Variants of a nanobody against a ChrR-like cupin domain

The target is a ChrR-like cupin domain-containing protein from Pseudomonadota, or possibly one domain of it: MERIFRAYEELEFAPLAEGSPVQASLLWGNPETGPAAVFVKFPEGFVEPFHSHSSTYHAVVIRGSFSSKTPDDESSGHDVYGPGSTIVQPGGQIHAELNASDGEAVALVVFDGPVDFVPAD

The starting binder is a nanobody of 118 residues: EVQLVESGGGLVQPGGSLTLSCAASGFTSPFLQDAWYRQAPGKKRELVAAISRGGITIYMDSVKGRFTISRDNAKNSVYLQMNSLRAEDTAVYYCARITVLPGDYPSWGQGTLVTVSS

The two are predicted to dock like this:
């Protein structure tokens, strides 16, 4: 393993799938097996469906701002978290984040294990 | 462009078995997982099973122990082994490719009909 520097502007963001408005840049690790660290870029106005992951993730807001909802707390989704804000999202817990900024938002997301998506809606 | 082609549906008696296959082509990445959904007449499309590229599986409660999802990464193919079929399993089954990170549209196949009837 060699030492690697990459400026943010040199990172390669790719759509998650053809036509996806959400883009990602794999920073280290392997999402298939875990652990993995990813920058995830959300377009303006993007709202996640409710979902969970099997693995816990830790995240930091890099650009823009986010709000977060849980289905058990209808008052959730009001607070807005800007750059430097942190999130610990336990595996198995249903949640939905939304881009609360005027423009793109980016988060660093670090999964403790393999990455999957478990729909809740 | 992602293309998903389902096959293996048909008419089967209760207690019988079927294997569904999904051939996928086009875009691939470590951020994809595959799923089977089904839609019975008059009902919403529902998740049946999903499998990540790393082999993590998810099943709806009513099919646990009866259905097995698997994939062949080299062939970019996904399978659903359905055993102990019941009348309530009658539906159009759709292969879907979804992302492991939230907020994407699933890519859908055209579906394959499974009818479980005496």

Residues are numbered sequentially along each chain, without an antibody numbering scheme. The structures and the effects on binding all come from computational prediction, and none has been measured.

The site combines hydrophobic strand residues of the target (Ala24, Leu26, Val38, Val40 and Phe111) with several of its loops. These include Leu16 to Val22, Asn30 to Thr33, the region around Phe46 and Pro49, and Pro114 to Pro119.

In the starting model, the binder's CDR1 sets Phe31 among target Leu16, Ala24, Pro31 and Val38, while binder Gln33 hydrogen-bonds to the backbone of target Phe117. From CDR2, Arg53 forms a salt bridge with target Glu32. From CDR3, Val100 lies against target Val115 and Asp116, and Leu101 against target Leu16 and Phe111. Each trial is made from, and compared with, the best design so far, called the baseline.

1. Predicted affinity following p.Ile56His and p.Pro102Gly turns out much higher. In CDR2, His56 keeps the isoleucine's contact with target Pro114 and adds packing and a hydrogen bond to target Asp116. In CDR3, Pro102 rests on target Glu48, His51 and Phe117, whereas glycine only skims that region. Binder Ser52 gains a hydrogen bond to the backbone of target Glu32. Histidine may suit its acidic neighbor, and glycine may let the loop relax, but the trial cannot apportion the credit. Both mutations enter the baseline.

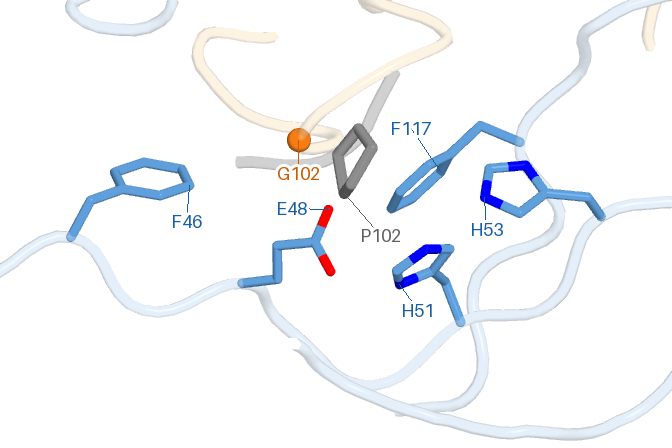
The p.Pro102Gly site, with the old residue in gray, the new one in orange, and target Phe46, Glu48, His51, His53 and Phe117 in blue. Here and below, any dashes link polar atoms that lie close in one sampled model; a bond that most other predictions lack is treated as absent in the text.

2. Taken together, p.Phe31Tyr and p.Gly102Lys appear to disfavor binding strongly in the prediction. In the baseline, binder Phe31 sits among target Leu16, Ala24, Leu26, Pro31 and Val38. The variant cannot be placed reliably, so its contacts are unknown. A hydroxyl could be costly in that nonpolar patch, and lysine could crowd the CDR3 loop, but either explanation is conjecture. Neither mutation is kept.

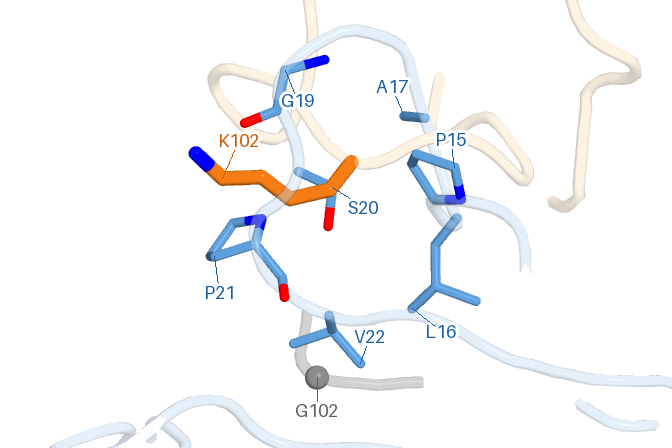
The p.Gly102Lys site, with the variant overlaid on the baseline pose, alongside target Pro15 to Ala17 and Gly19 to Val22.

3. If p.Ile58Lys is introduced, the computed verdict for binding is no appreciable change. Ile58 in CDR2 touches target Asp116 and Val118. Lysine retains only the Val118 contact and forms no salt bridge with the aspartate. The hydrogen bonds from binder Ser52 and His56 disappear, while framework Leu47 meets target Pro119. This suggests that neither bond is indispensable. The baseline keeps Ile58.

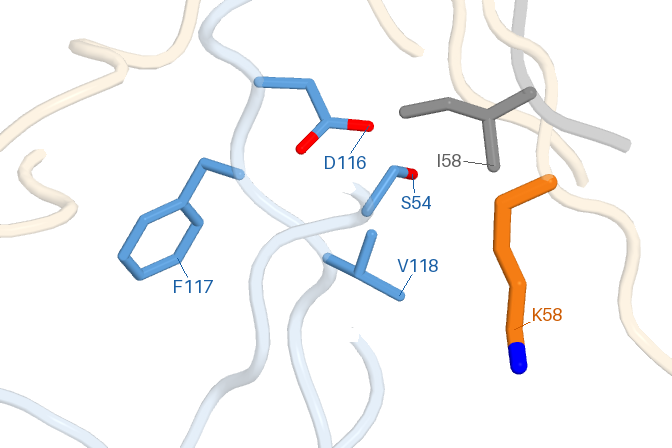
The p.Ile58Lys mutation with target Ser54, Asp116, Phe117 and Val118.

4. The p.Val100Ile form of the binder is predicted to grip the target less tightly. Both side chains lie against target Val115 and Asp116, but with isoleucine the neighboring binder Leu101 loses touch with Val115. The fit may already be snug, so that an extra carbon nudges CDR3 without finding new surface. Val100 stays.

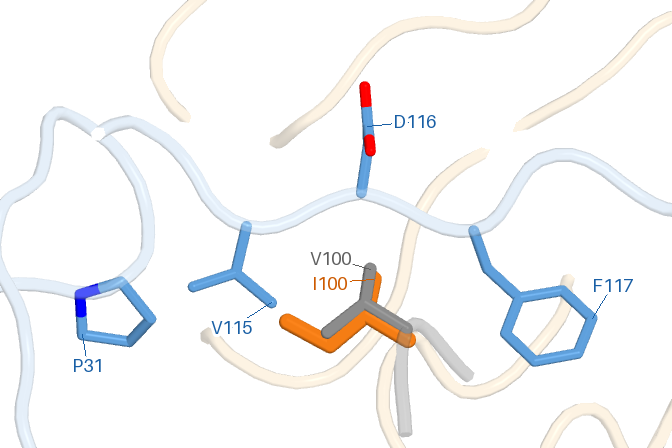
The p.Val100Ile mutation with target Pro31, Val115, Asp116 and Phe117.

5. Modelled affinity following p.Ile58Leu is essentially unchanged. Leucine covers target Asp116 and Val118 as isoleucine does. Elsewhere, binder Leu47 and Ser52 gain packing against target Pro119 and Glu32, respectively, and binder Ile98 leaves target Phe117. Where the side chain branches seems to matter little at position 58, and the baseline stands.

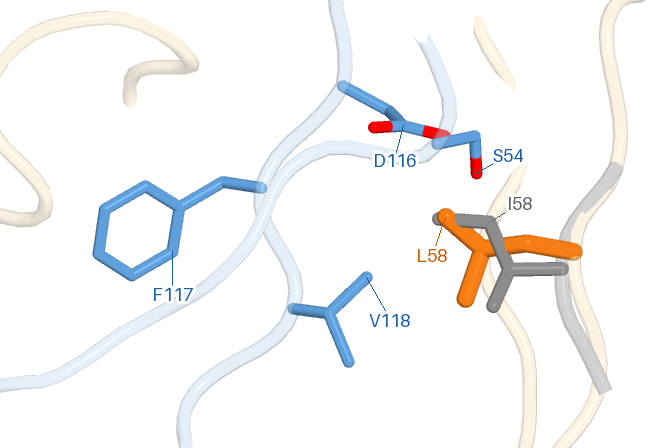
The p.Ile58Leu mutation beside target Ser54 and Asp116 to Val118.

6. As a pair, p.Val100Arg and p.Tyr105Gln are predicted to disfavor binding heavily. These CDR3 positions normally engage different target loops, Val100 at Val115 and Asp116, and Tyr105 at Gly19 and Ser20. No dependable arrangement of the complex emerges for the variant. Arginine might look like a partner for the aspartate, but it is long for a place where even isoleucine fares poorly. Losing the tyrosine ring could also be responsible. The pair is dropped.

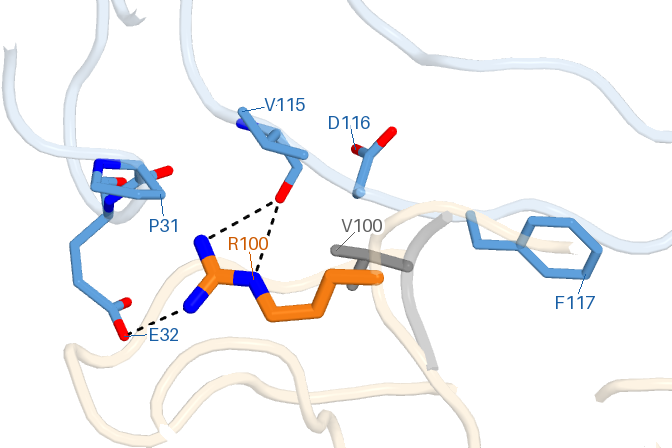
The p.Val100Arg mutation with target Pro31, Glu32 and Val115 to Phe117.

7. With p.Gly54Lys and p.Gly103Trp introduced, the computed verdict is severe impairment. Both glycines only graze the target. Lys54 in CDR2 now lies along target Glu32 and Thr33, with a backbone hydrogen bond to Glu32, and Trp103 in CDR3 covers target Pro21, Phe46 and Pro49. However, binder Gln33 and Ile98 lose their packing against target Phe117, and binder Ser52 loses its hydrogen bond. The added bulk may buy local contact at the expense of the overall fit, though either mutation could be to blame. Both glycines remain.

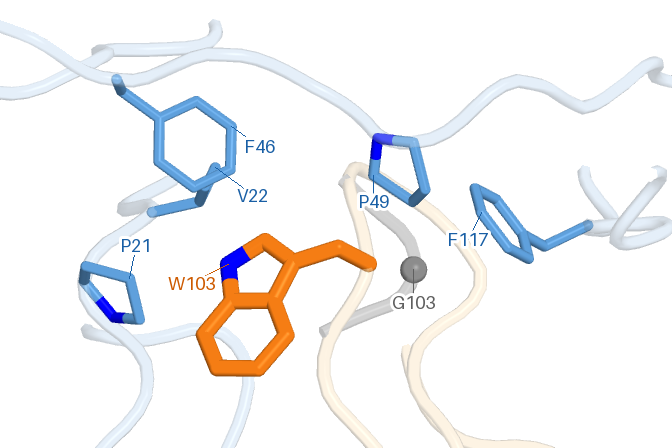
The p.Gly103Trp mutation with target Pro21, Val22, Phe46, Pro49 and Phe117.

8. The binder carrying p.Gly103Glu and p.Asp104Ser is expected to grip about as tightly as the baseline. Glu103 reaches target Phe46 and Pro49, while binder position 104 trades target Pro21 and Phe46 for Phe117. Binder Tyr105 gains a hydrogen bond to the backbone of target Gly19. Binder Gln33 and Ile98 again lose their packing with target Phe117, so that loss alone is unlikely to explain trial 7. Neither mutation is carried forward.

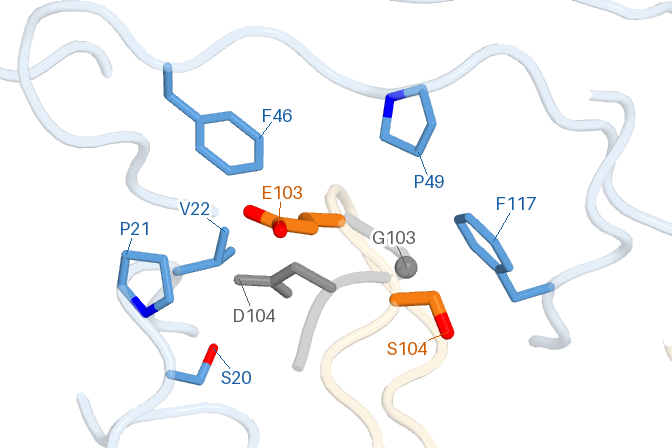
The p.Gly103Glu and p.Asp104Ser mutations with target Ser20 to Val22, Phe46, Pro49 and Phe117.

9. Predicted affinity following p.Pro106Val comes out higher. Pro106, near the end of CDR3, has no consistent contact with the target, whereas valine meets target Ala17. Binder Leu47 regains target Pro119, although binder Glu1 loses its backbone hydrogen bond to target Glu18 and binder Leu101 leaves target Val40. The benefit could come from the new nonpolar contact or from lifting proline's restraint on the backbone. Val106 joins the baseline.

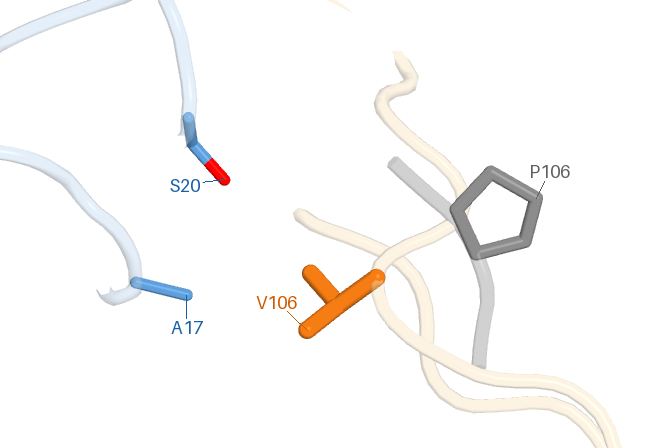
The p.Pro106Val mutation with target Ala17 and Ser20.

10. Taken on its own, p.Val100Thr appears binding-neutral in the model. Threonine holds the same contacts with target Val115 and Asp116, and the other contacts are undisturbed. It has nearly the shape of valine, with a hydroxyl in place of a methyl. Set beside the isoleucine and arginine variants, this suggests that size matters more here than strict hydrophobicity. The baseline retains valine.

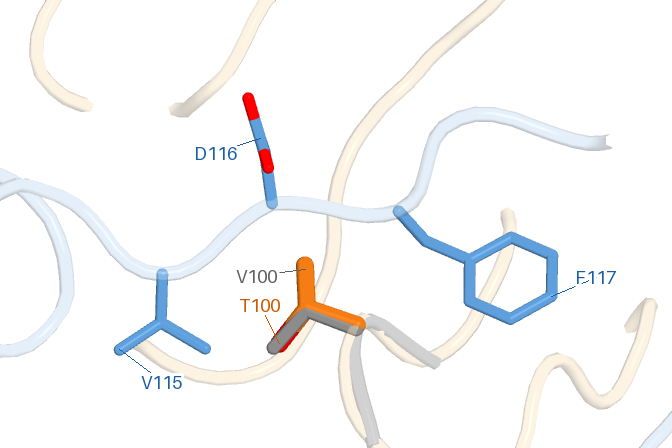
The p.Val100Thr mutation with target Val115, Asp116 and Phe117.

11. If p.Thr99Tyr is introduced, the prediction is a large loss of binding. Thr99 in CDR3 rests against target Leu16, and tyrosine extends that contact to Ala17. Its CDR3 neighbors also gain some packing, but binder Asp104 loses both its hydrogen bond and its packing with target Ser20, and binder Gln33 no longer packs against target Phe117. The ring probably needs more room than the loop can give without rearranging. Thr99 stays.

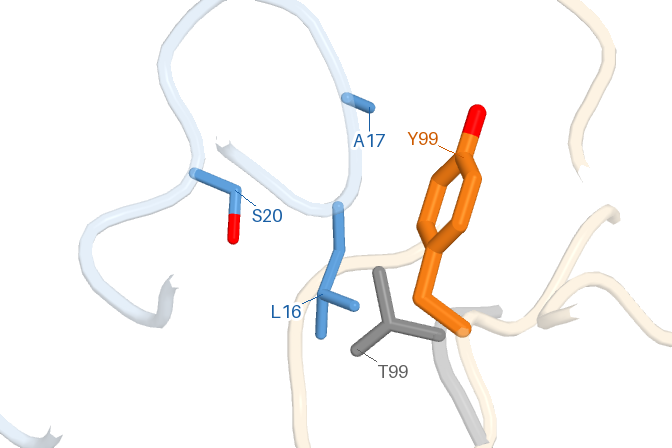
The p.Thr99Tyr mutation with target Leu16, Ala17 and Ser20.

12. The p.Ser52Tyr form is predicted to hold the target far less tightly. In this baseline, Ser52 of CDR2 makes only glancing contact with target Glu32. Tyrosine lies against target Asp116 instead, while binder Leu47 loses target Pro119 and binder Leu101 gains target Val40. These modest shifts do not explain so large a penalty, though crowding between the target's loops is plausible. Serine is retained.

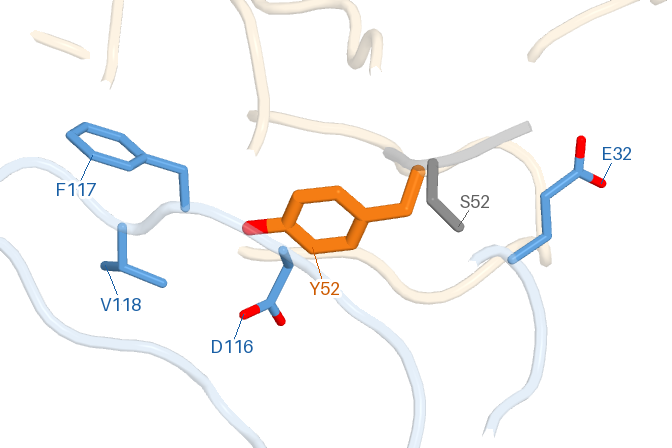
The p.Ser52Tyr mutation with target Glu32 and Asp116 to Val118.

13. Computed affinity following p.Ser29Glu and p.Gly54Tyr turns out much lower. Ser29 in CDR1 brushes target Leu16 and Glu32, and glutamate brushes only the latter. Binder Tyr54 packs against that same Glu32, which glycine scarcely reaches. CDR1 loosens, with Phe27, Pro30 and Gln33 losing packing against target Ala17, Glu32 and Phe117, respectively. Repulsion between the glutamates may contribute. So may the loss of Gly54, as in trial 7, but neither trial isolates it. The baseline is unaltered.

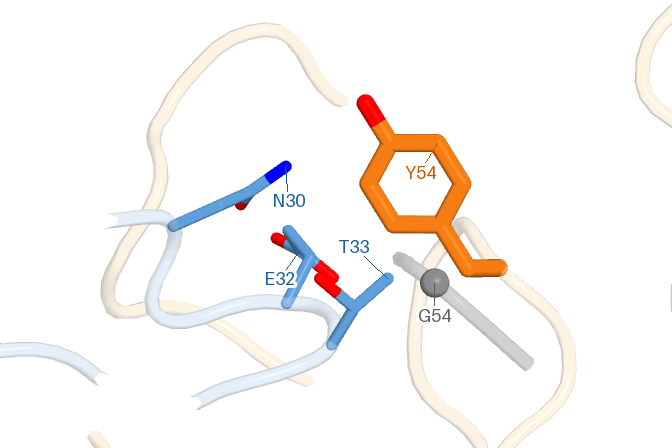
The p.Gly54Tyr mutation with target Asn30, Glu32 and Thr33.

14. By itself, p.Val106Gly is predicted to favor binding. Glycine gives up valine's packing against target Ala17 and only skirts Ala17 and Glu18. Elsewhere, binder Phe31 gains target Leu26, binder Ser52 packs against target Glu32, and binder Gln33 shifts its packing from target Phe117 to Asp116. Binder Phe27 loses target Ala17, and binder Asp104 its hydrogen bond to target Ser20. Since valine outranks proline and glycine outranks valine, backbone freedom is a likelier explanation than contact with Ala17. Gly106 enters the baseline.

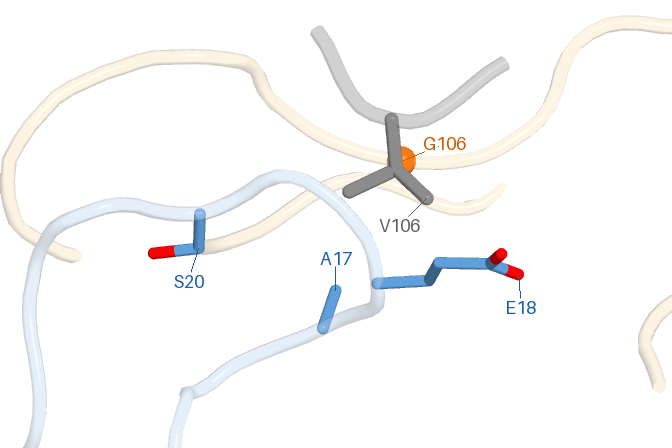
The p.Val106Gly mutation with target Ala17, Glu18 and Ser20.

15. When p.Ile58Leu is introduced into this newer baseline, the modelled verdict is no real change. Leucine again preserves the contacts with target Asp116 and Val118, this time with no gains or losses elsewhere. The two isomers look interchangeable in both backgrounds, and Ile58 stays.

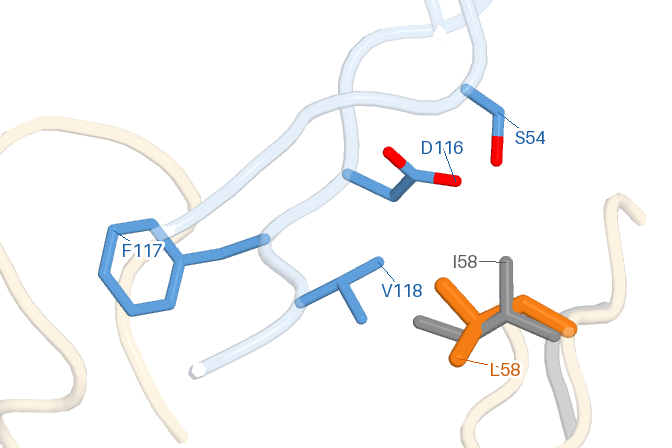
The p.Ile58Leu mutation with target Ser54, Asp116, Phe117 and Val118.

16. The p.Gly103Asn form is expected to grip the target about as tightly as before. Glycine lightly touches target Pro49 and Phe117, while asparagine settles against target Phe46 and Pro49. Framework Tyr37 and Leu47 gain target Pro119 and Val118, respectively, and binder Tyr105 hydrogen-bonds to the backbone of target Glu18, but binder Thr99 loses target Ala17. As in trial 8, reaching this surface brings no evident advantage, so Gly103 is kept.

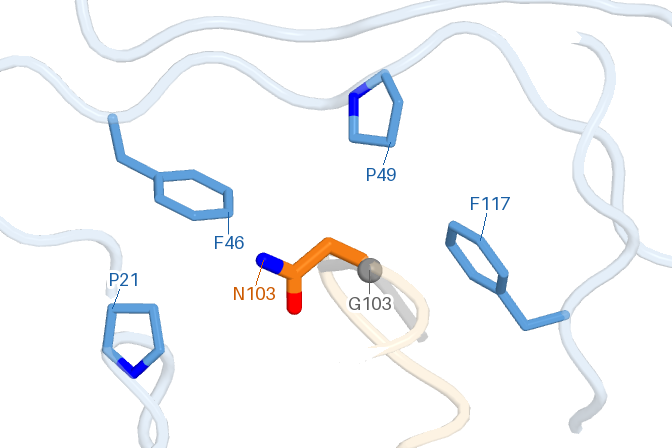
The p.Gly103Asn mutation with target Pro21, Phe46, Pro49 and Phe117.

The best design overall comes from trial 14 and differs from the start by p.Ile56His, p.Pro102Gly and p.Pro106Gly. Its predicted binding ranks far above that of the start, and its interface is modelled with confidence.

Its sequence is: EVQLVESGGGLVQPGGSLTLSCAASGFTSPFLQDAWYRQAPGKKRELVAAISRGGHTIYMDSVKGRFTISRDNAKNSVYLQMNSLRAEDTAVYYCARITVLGGDYGSWGQGTLVTVSS

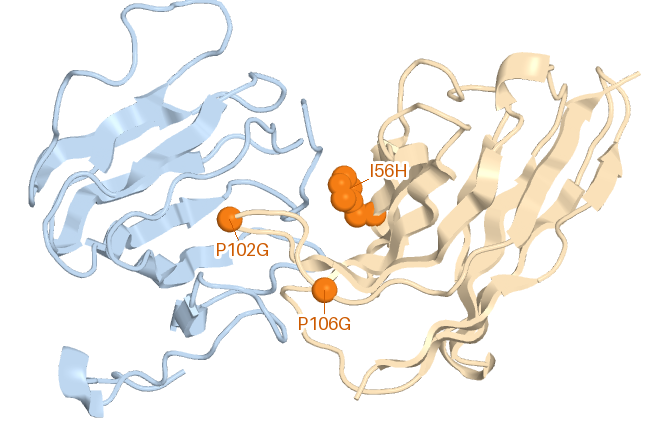
The whole final complex, with the target in pale blue, the binder in pale orange, and the side chains that differ from the start as orange spheres.

For this target, the predictions favor a binder with a nonpolar center and polar contacts around it. Binder Phe31 and Leu101 cover target Leu16 and the hydrophobic strand residues, and binder Tyr105 lies along target Gly19 to Pro21. Binder Ser52 and Arg53 engage target Glu32, His56 bonds to target Asp116, and Gln33 bonds to the backbone of target Phe117. Of these binder positions only 52 is varied alone, so the other roles rest mainly on the modelled contacts.

The favored side chains close to the target are compact: serine at binder position 52, threonine at 99, and valine or threonine at 100. CDR3 appears to benefit from backbone freedom, with glycine preferred at 106 and, in combination with His56, at 102. Position 58 accepts isoleucine, leucine or lysine, and 103 tolerates asparagine, or glutamate alongside Ser104, without gain.

The predictions argue against tyrosine at 52 or 99 and against side chains larger than valine at 100. Paired mutations also give reason for caution about replacing Phe31, Gly54 or Tyr105, or introducing Glu29, Lys102 or Trp103. Added contact is a poor guide on this surface, where the predicted gains seem to come from letting the loops settle around the contacts they already make.